# Side-chain replacements in a nanobody against an MPN domain-containing protein

The target is an MPN domain-containing protein from *Coprobacillus cateniformis*.

Target sequence: MNKLDRIKEFLINDIHLSKEAEEVVLLIGLDTQLNMTGFFEVSRGSIEESLCVPRDVFKRLLLANASAFVIAHNHPSENPEPSLEDINNARALREASEIMGIKMVDYLIAAGDNIISFKKENIF

Starting nanobody, numbered sequentially along its chain: QVQLVESGGGLVRTGGSLRLSCAASGSIYGLLPIKWYRQAPGLQREWIATIIFPTFPRYASSVEGRFTGSRENEETVYLYLNNLEPEDTAVYYCEVFNFNEGRYYWGQGTQVTVSS

Backbone model:
């Protein structure tokens, strides 16, 4: 099982992200070999009040000495479809990651029994 | 390697309380969830709680509202058992998943016995 699949299994089976009653944004810091260096909850609550800004992401990644990261959130509705705001946020984070030199490996949405990978879906 | 040690079990009367602890050492597992399971005599091991930092802990419905987990630091997690009933009698185990190794580790367990 590759490291990305392990991250997905972890989020579903150990964290139970898809079962959160609110929208929760989680951040996984990784080193160059994709080993976890940090695990953080970045926000919790409605998507408009809990927008994930680059500052909040990268301050945690720097403290964890991460060289890469995965970010994930759930849809409490169990609708896996990314919203336009989800897509725009993912692209803004990727742009910031290029400047910071800390690679965005993927952006994941957990909904029900499903995880949607923005990388796999070619959203960025 | 991760080493896990559960402690804090004992004999209590119905309605009593105990604090279990899981002390863990080794790699960076303190950033990962610690799960609690229990196994009553003759039954399968049952998941009861997941304690993670900094997100919300999770509980099985059979113990929700009575059991509370907390993380003291990167190496120690507590599980507070309140309003204990005889049905809570079991050996309690903590488990950690070491993400970087891709392996689960378990402690030896600590016995909780609840008398009438």
């Amino acid at each position: 099982m590759n490291k990305l699949d392990r991250i997905k299994e972890f989020l579903i089976n150990d964290i139970h992200l898809s079962k959160e009653a609110e929208e929760v944004v989680l951040l996984i810091g990784l080193d160059t070999q994709l080993n976890m260096t940090g695990f953080f909850e970045v926000s919790r609550g409605s998507i408009e009040e809990s927008l994930c800004v680059p500052r909040d992401v990268f301050k945690r990644l720097l403290l964890a000495n991460a060289s890469a990261f995965v970010i994930a959130h759930n849809h409490p509705s169990e609708n896996p479809e990314p919203s336009l705001e989800d897509i725009n946020n993912a692209r803004a984070l990727r742009e910031a990651s290029e400047i910071m030199g800390i690679k965005m490996v993927d952006y994941l949405i957990a909904a029900g029994d499903n995880i949607i990978s923005f990388k796999k879906e070619n959203i960025f | 390697q991760v080493q896990l040690v559960e402690s804090g079990g004992g004999l209590v009367r119905t309605g009593g309380s105990l604090r279990l602890s899981c002390a863990a050492s080794g790699s960076i597992y303190g950033l990962l969830p610690i799960k609690w399971y229990r196994q009553a005599p003759g039954l399968q091991r049952e998941w009861i709680a997941t304690i993670i930092f900094p997100t919300f802990p999770r509980y099985a419905s059979s113990v929700e509202g009575r059991f509370t987990g907390s993380r003291e630091n990167e190496e120690t997690v507590y599980l507070y058992l309140n309003n204990l009933e005889p049905e809570d009698t079991a050996v309690y185990y903590c488990e950690v998943f070491n993400f970087n190794e891709g392996r689960y580790y378990w402690g030896q367990g600590t016995q909780v016995t609840v008398s009438s």

All structures and binding effects described here are inferred by computation, not observed in experiments.

## Round 1: L32N and F56R

The nanobody's Leu32, in CDR1, rests against target Met36, and its Phe56, in CDR2, lies against target Arg44. Replacing them with asparagine and arginine is computed to be unfavorable, so the starting design remains the current lead. The variant has no reliably predicted placement. Asparagine may suit methionine poorly, and arginine may be repelled by Arg44.

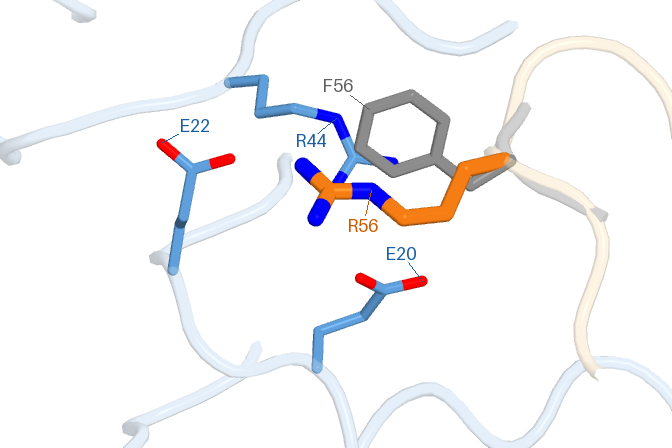
F56R, overlaid on the earlier design's pose near target Glu20, Glu22 and Arg44, with the old side chain gray, the new one orange and target residues blue. Throughout, dashed lines are the polar contacts of just the one model drawn; some don't hold up in repeat predictions, and the text doesn't count them.

## Round 2: F97Y and N100G

In CDR3, Phe97 touches target Arg6, while Asn100 touches target Asn35 and hydrogen-bonds to the Met36 backbone. With tyrosine and glycine in their places, the predicted effect is negative and the pair is dropped. The new contacts are uncertain, but glycine removes the asparagine side chain and probably loosens the loop.

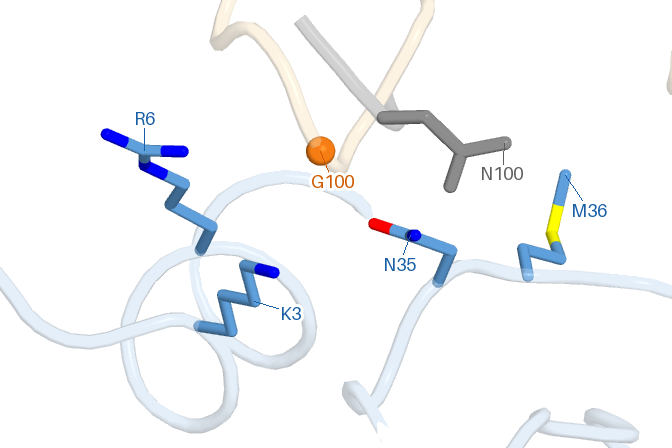
N100G beside target Arg6, Asn35 and Met36.

## Round 3: F56M and E95R

Methionine replaces Phe56, the neighbor of target Arg44, and arginine replaces CDR3's Glu95, which sits near the likewise negative target Asp14. The modelled interface improves, and this variant becomes the current lead. Met56 lies against target Glu20, and Arg95 forms a salt bridge with Asp14. Turning repulsion into attraction is a plausible explanation, although methionine may also contribute.

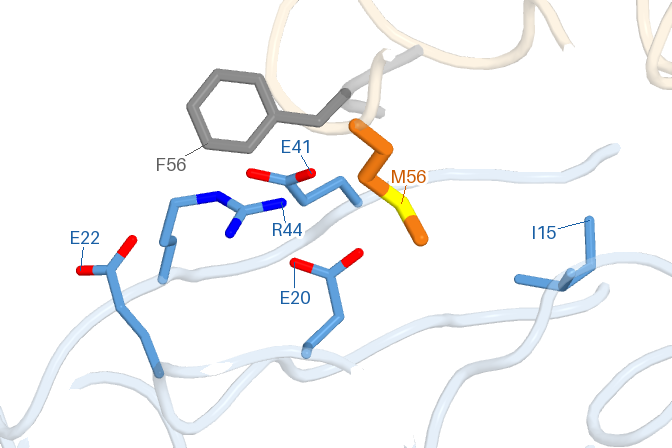
F56M among target Ile15, Glu20 and Arg44.

## Round 4: N100Y

Asn100, which contacts target Asn35 and the Met36 backbone, now becomes tyrosine. The variant is predicted to bind much worse and is discarded. No dependable binding geometry emerges. Taken with the glycine variant, this suggests that the site favors asparagine's compact amide, which neither replacement supplies.

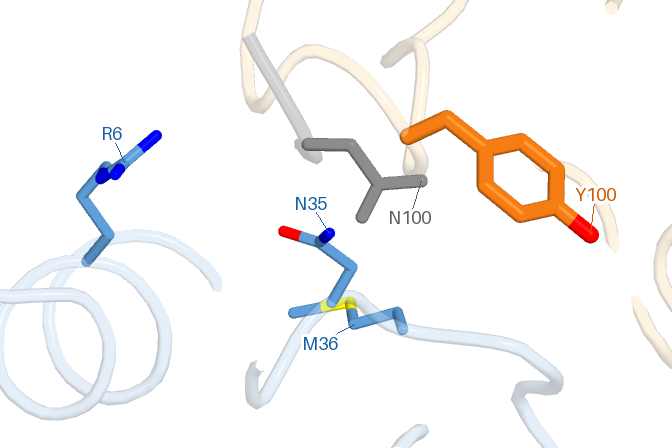
N100Y near target Arg6, Asn35 and Met36.

## Round 5: L31F and R58Y

Leu31 of CDR1 touches target Phe39. Arg58 of CDR2 touches target His16, hydrogen-bonds to the Ile15 and His16 backbone, and forms a salt bridge with Glu20. Changing them to phenylalanine and tyrosine is computed to be strongly unfavorable, and neither is kept. The complex is poorly defined. Tyrosine cannot reproduce arginine's charge, a likely cost, but the replacements are not separated.

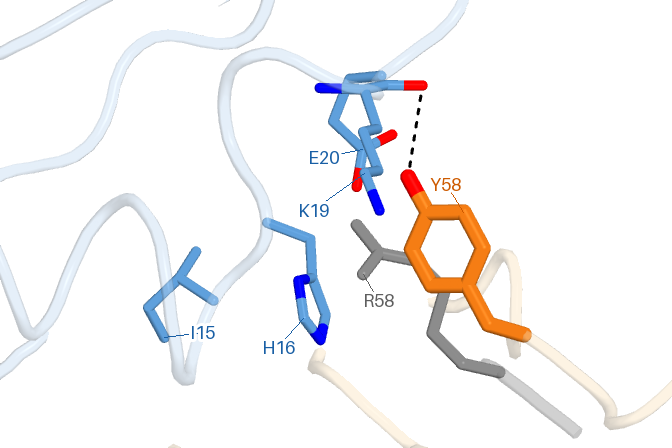
R58Y with target Ile15, His16 and Glu20.

## Round 6: F53Y and R58V

CDR2's Phe53, which lies across target strand residues Phe39, Phe40 and Glu41, becomes tyrosine, while Arg58, the partner of target Glu20, becomes valine. The modelled interface deteriorates, leaving the current lead unchanged. Where the variant sits is unclear. Valine offers neither charge nor side-chain hydrogen bonds, and tyrosine's hydroxyl may be awkward to bury.

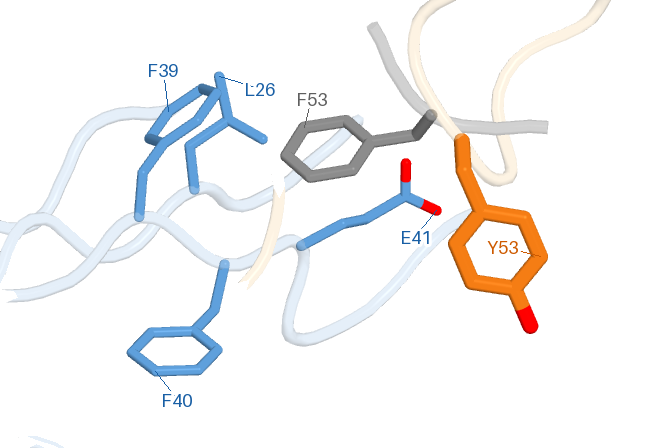
F53Y beside target Leu26, Phe39, Phe40 and Glu41.

## Round 7: F53S and F99L

Serine replaces Phe53 against the target strand. Leucine replaces CDR3's Phe99, which touches target Arg6, Ile7 and Met36 and hydrogen-bonds to Arg6 through its own backbone. The predicted effect is negative, and both are set aside. The new contacts cannot be trusted, but losing two aromatic rings probably leaves less nonpolar surface buried.

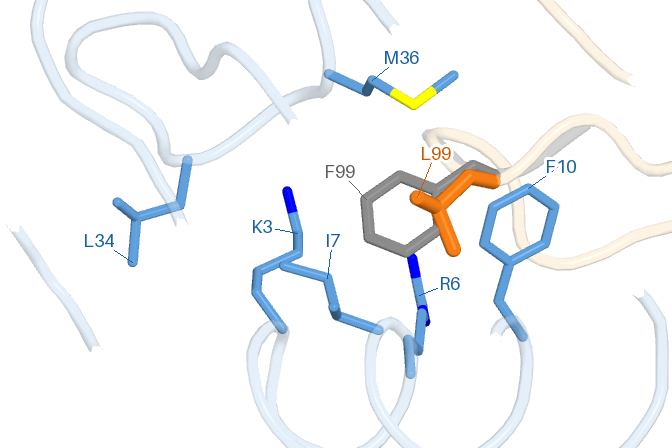
F99L among target Arg6, Ile7, Phe10 and Met36.

## Round 8: P33W and F99Y

Pro33 of CDR1, nestled against target Phe10 and Ile15, becomes tryptophan, and Phe99, beside target Arg6, Ile7 and Met36, becomes tyrosine. This design is predicted to bind much worse and goes no further. Its orientation is unresolved. Tryptophan may crowd proline's small space, or the added hydroxyl may disturb a largely nonpolar contact.

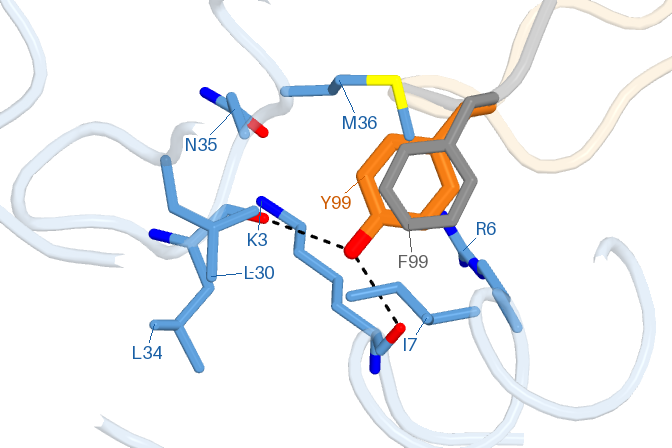
F99Y near target Arg6, Ile7 and Met36.

## Round 9: T55I and R58K

Thr55 of CDR2 hydrogen-bonds to target Glu41 and, through its backbone, to Arg44. It becomes isoleucine, while Arg58, which links target Ile15, His16 and Glu20, becomes lysine. The pair is computed to be unfavorable and is dropped. No clear binding mode results. Isoleucine lacks threonine's hydroxyl, and lysine keeps the charge but offers fewer hydrogen-bonding directions than arginine; either could matter.

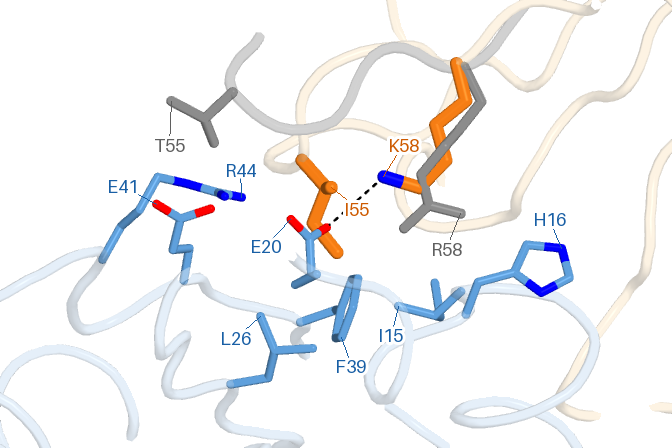
R58K and T55I with target Ile15, His16, Glu20, Glu41 and Arg44.

## Round 10: G102E

Gly102 in CDR3 only grazes Arg6, on a target helix. With glutamate here, the modelled interface improves greatly, and the variant becomes the current lead. Glu102 lies along Arg6 and forms a salt bridge with it, probably supplying an attraction that glycine cannot. Elsewhere, the nanobody's Arg58 trades its hydrogen bond to the target's Ile15 backbone for one to the Lys19 backbone.

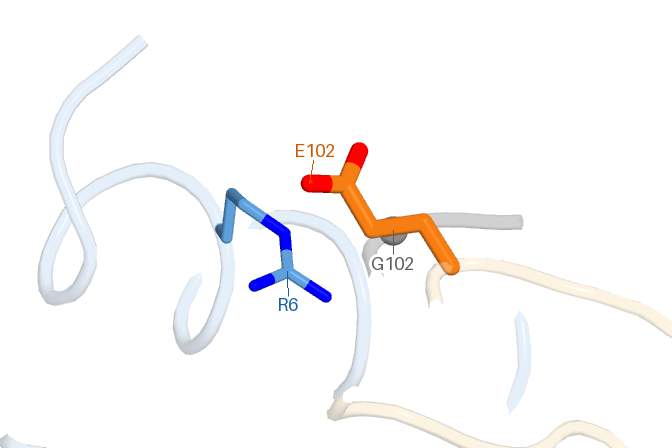
G102E next to target Arg6.

## Round 11: F97T

Phe97, now resting against target Phe10 and Asp14, becomes threonine. The predicted effect is strongly negative, so phenylalanine stays. Thr97 touches both residues and adds a hydrogen bond to Asp14, but the nanobody shifts, and its Ile28 and Tyr29 lose contacts around target Met36 and Thr37. A large ring may be needed to seat the binder.

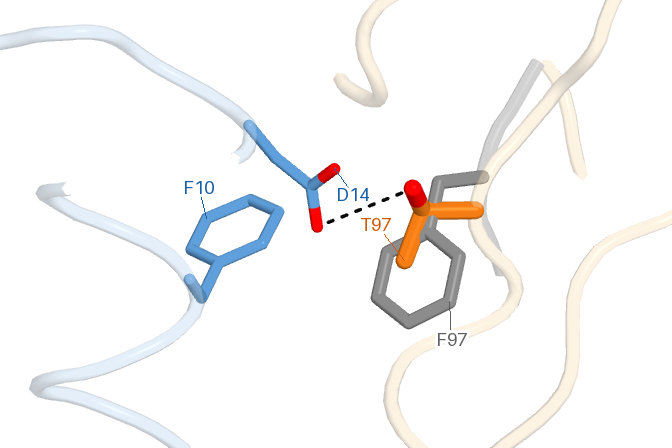
F97T beside target Phe10 and Asp14.

## Round 12: L31Y and P57L

Leu31, joined to target Phe39 by a backbone-to-backbone hydrogen bond, becomes tyrosine. Pro57 in CDR2, which has no consistent target contact, becomes leucine. The design is predicted to bind better and takes over as the current lead.

Tyr31 keeps the backbone bond, and Leu57 still has no regular partner. The nanobody's Tyr29 gains contact with target Met36, and Phe53 with target Phe39 and Phe40, while Ile28 loses contacts and Tyr29 loses its backbone bond to target Thr37. The benefit may be indirect, through loop adjustment, and cannot be assigned to either replacement.

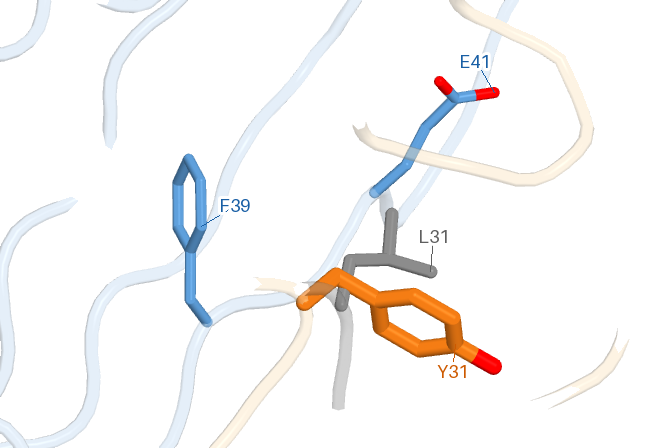
L31Y near target Phe39 and Glu41.

## Round 13: M56R

Met56, which touches target Ile15 and Glu20, becomes arginine. The modelled interface deteriorates sharply, and methionine is retained. Arg56 forms a salt bridge with Glu20 and hydrogen-bonds to the Ile15 backbone, but it also approaches the positive target Arg44. Meanwhile, the nanobody's Arg58 loses its bonds to Ile15, His16 and Glu20. The new arginine appears to displace an existing interaction while adding repulsion.

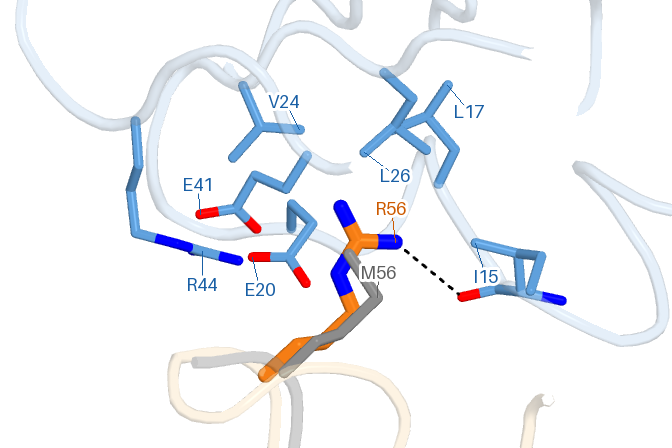
M56R among target Ile15, Glu20 and Arg44.

## Round 14: M56R and F99V

Arginine again replaces Met56, while valine replaces Phe99, which contacts target Arg6, Ile7, Phe10 and Met36. The combination is computed to be strongly unfavorable and is not adopted. Arg56 again pairs with Glu20 close to Arg44. Val99 loses the Ile7 contact and the backbone bond to Arg6, and the nanobody's Thr55 loses hold of Arg44. Since M56R alone has a large predicted cost, valine's share is uncertain.

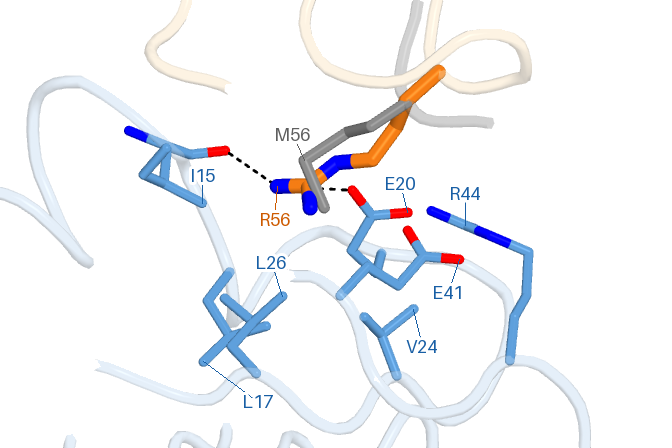
M56R with target Ile15, Glu20, Glu41 and Arg44.

## Round 15: L32V and F53D

Leu32, in marginal contact with target Met36, becomes valine. Phe53, spanning target Leu26, Phe39, Phe40 and Glu41, becomes aspartate. The predicted effect is negative, and the current lead stands. Val32 reaches Phe39, but Asp53 retains only Glu41, a neighbor of like charge. Exchanging broad hydrophobic contact for repulsion is the likelier cause.

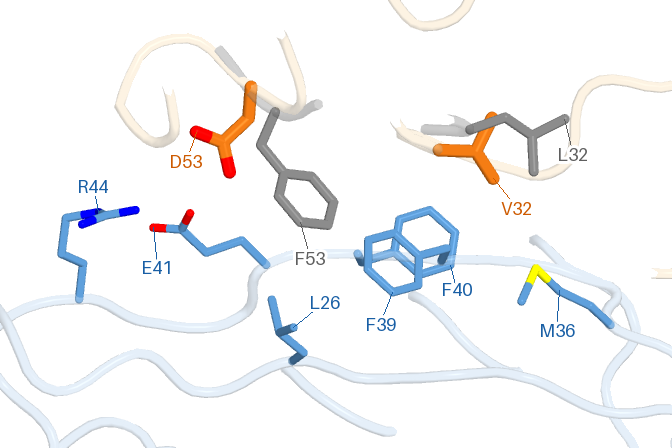
F53D and L32V near target Leu26, Met36, Phe39, Phe40 and Glu41.

## Round 16: Y31R and E102D

Arginine replaces Tyr31, whose backbone bonds to target Phe39, and aspartate replaces Glu102, the partner of target Arg6. The variant is predicted to bind worse and is left behind. Asp102 preserves the salt bridge, whereas Arg31 loses the backbone bond and merely brushes Phe39. This points toward position 31, though a cost from the shorter acid remains possible.

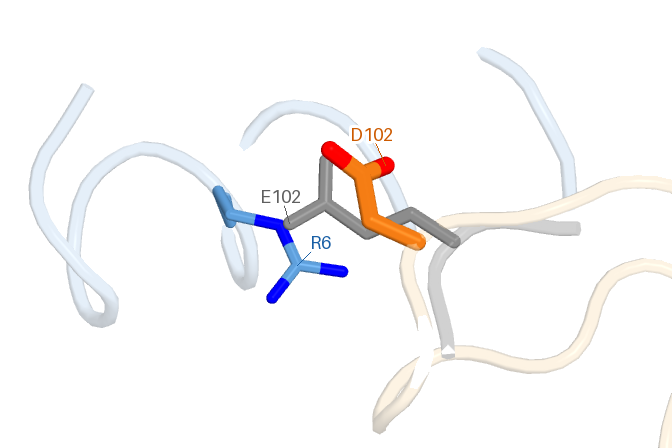
E102D next to target Arg6.

## Round 17: F97Y

Phe97, lying against target Phe10, becomes tyrosine, this time alone. The predicted effect is about neutral, and the current lead keeps phenylalanine. Tyr97 preserves the Phe10 contact and adds a hydrogen bond to target Arg6, while the nanobody's Met56 loses touch with target Ile15. Either ring seems acceptable, which casts suspicion on N100G in round 2, although that background differs.

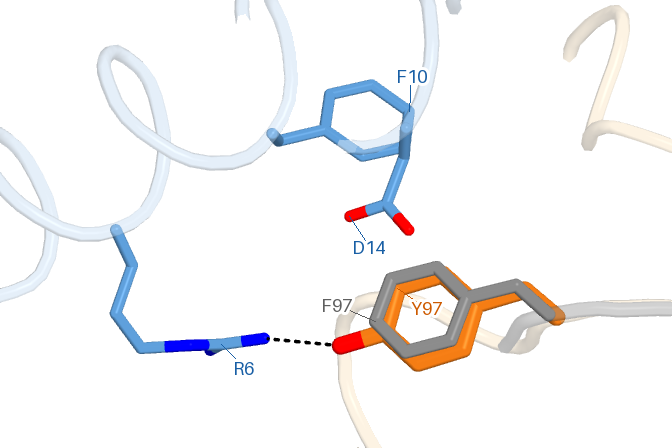
F97Y among target Arg6, Phe10 and Asp14.

## Round 18: I52A

Ile52 in CDR2, which rests against target Ile15, is shortened to alanine. The modelled interface deteriorates, and isoleucine stays. Ala52 makes no lasting target contact. The nanobody's Lys35 gains a salt bridge to target Asp14, but this apparently does not offset the lost hydrophobic packing.

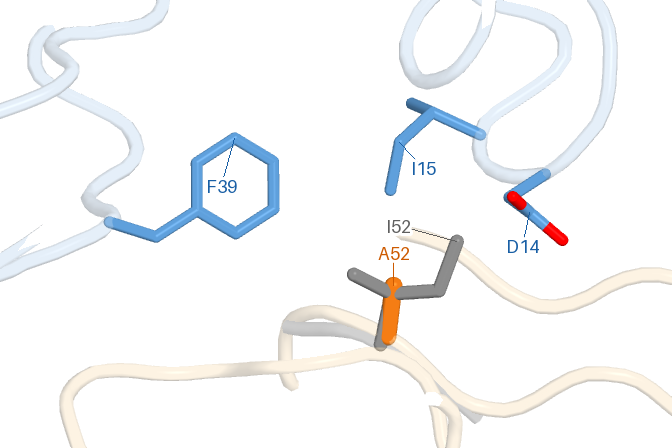
I52A near target Asp14, Ile15 and Phe39.

## The resulting design

The best design is the lead from round 12, carrying L31Y, F56M, P57L, E95R and G102E. It is predicted to bind much better than the start, with a confidently modelled interface.

Final nanobody sequence: QVQLVESGGGLVRTGGSLRLSCAASGSIYGYLPIKWYRQAPGLQREWIATIIFPTMLRYASSVEGRFTGSRENEETVYLYLNNLEPEDTAVYYCRVFNFNEERYYWGQGTQVTVSS

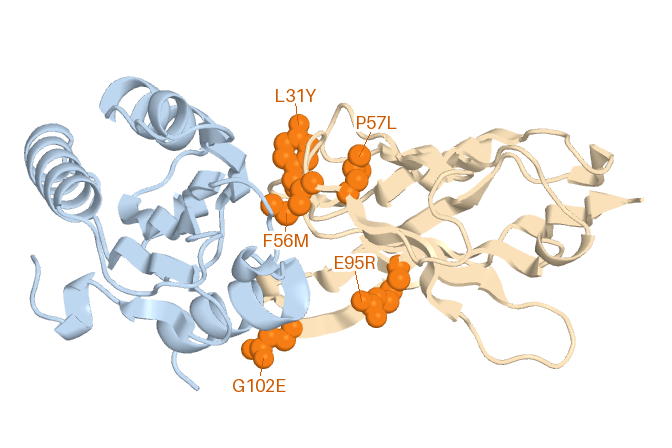
The whole final complex, with the target pale blue, the nanobody pale orange and side chains that differ from the start as orange spheres.

## What the predictions favor

The target's nonpolar surface favors well-fitted hydrophobic partners: binder Pro33 and Ile52 at Ile15, an aromatic residue 97 at Phe10, Phe99 among Ile7, Phe10 and Met36, and Phe53 over Leu26 and Phe39. Binder Tyr29 covers target Met36 and Thr37, while Tyr31 pairs its backbone with Phe39.

Around these contacts, the predictions favor complementary polar groups. Glu102 opposite target Arg6 is the clearest single gain. Arg58 suits target Glu20 and the nearby backbone, Thr55 suits Glu41 and Arg44, and Asn100 suits the Met36 backbone. Near target Asp14, binder Tyr104 supplies a hydrogen bond, and arginine appears preferable to glutamate at position 95, although it is introduced only alongside Met56 and its salt bridge does not persist in the final model.

The predictions argue against arginine at binder position 56, tyrosine at 100, threonine at 97, alanine at 52 and, less certainly, an acid at 53. A new hydrogen bond or salt bridge appears most useful when it leaves the existing contacts largely intact.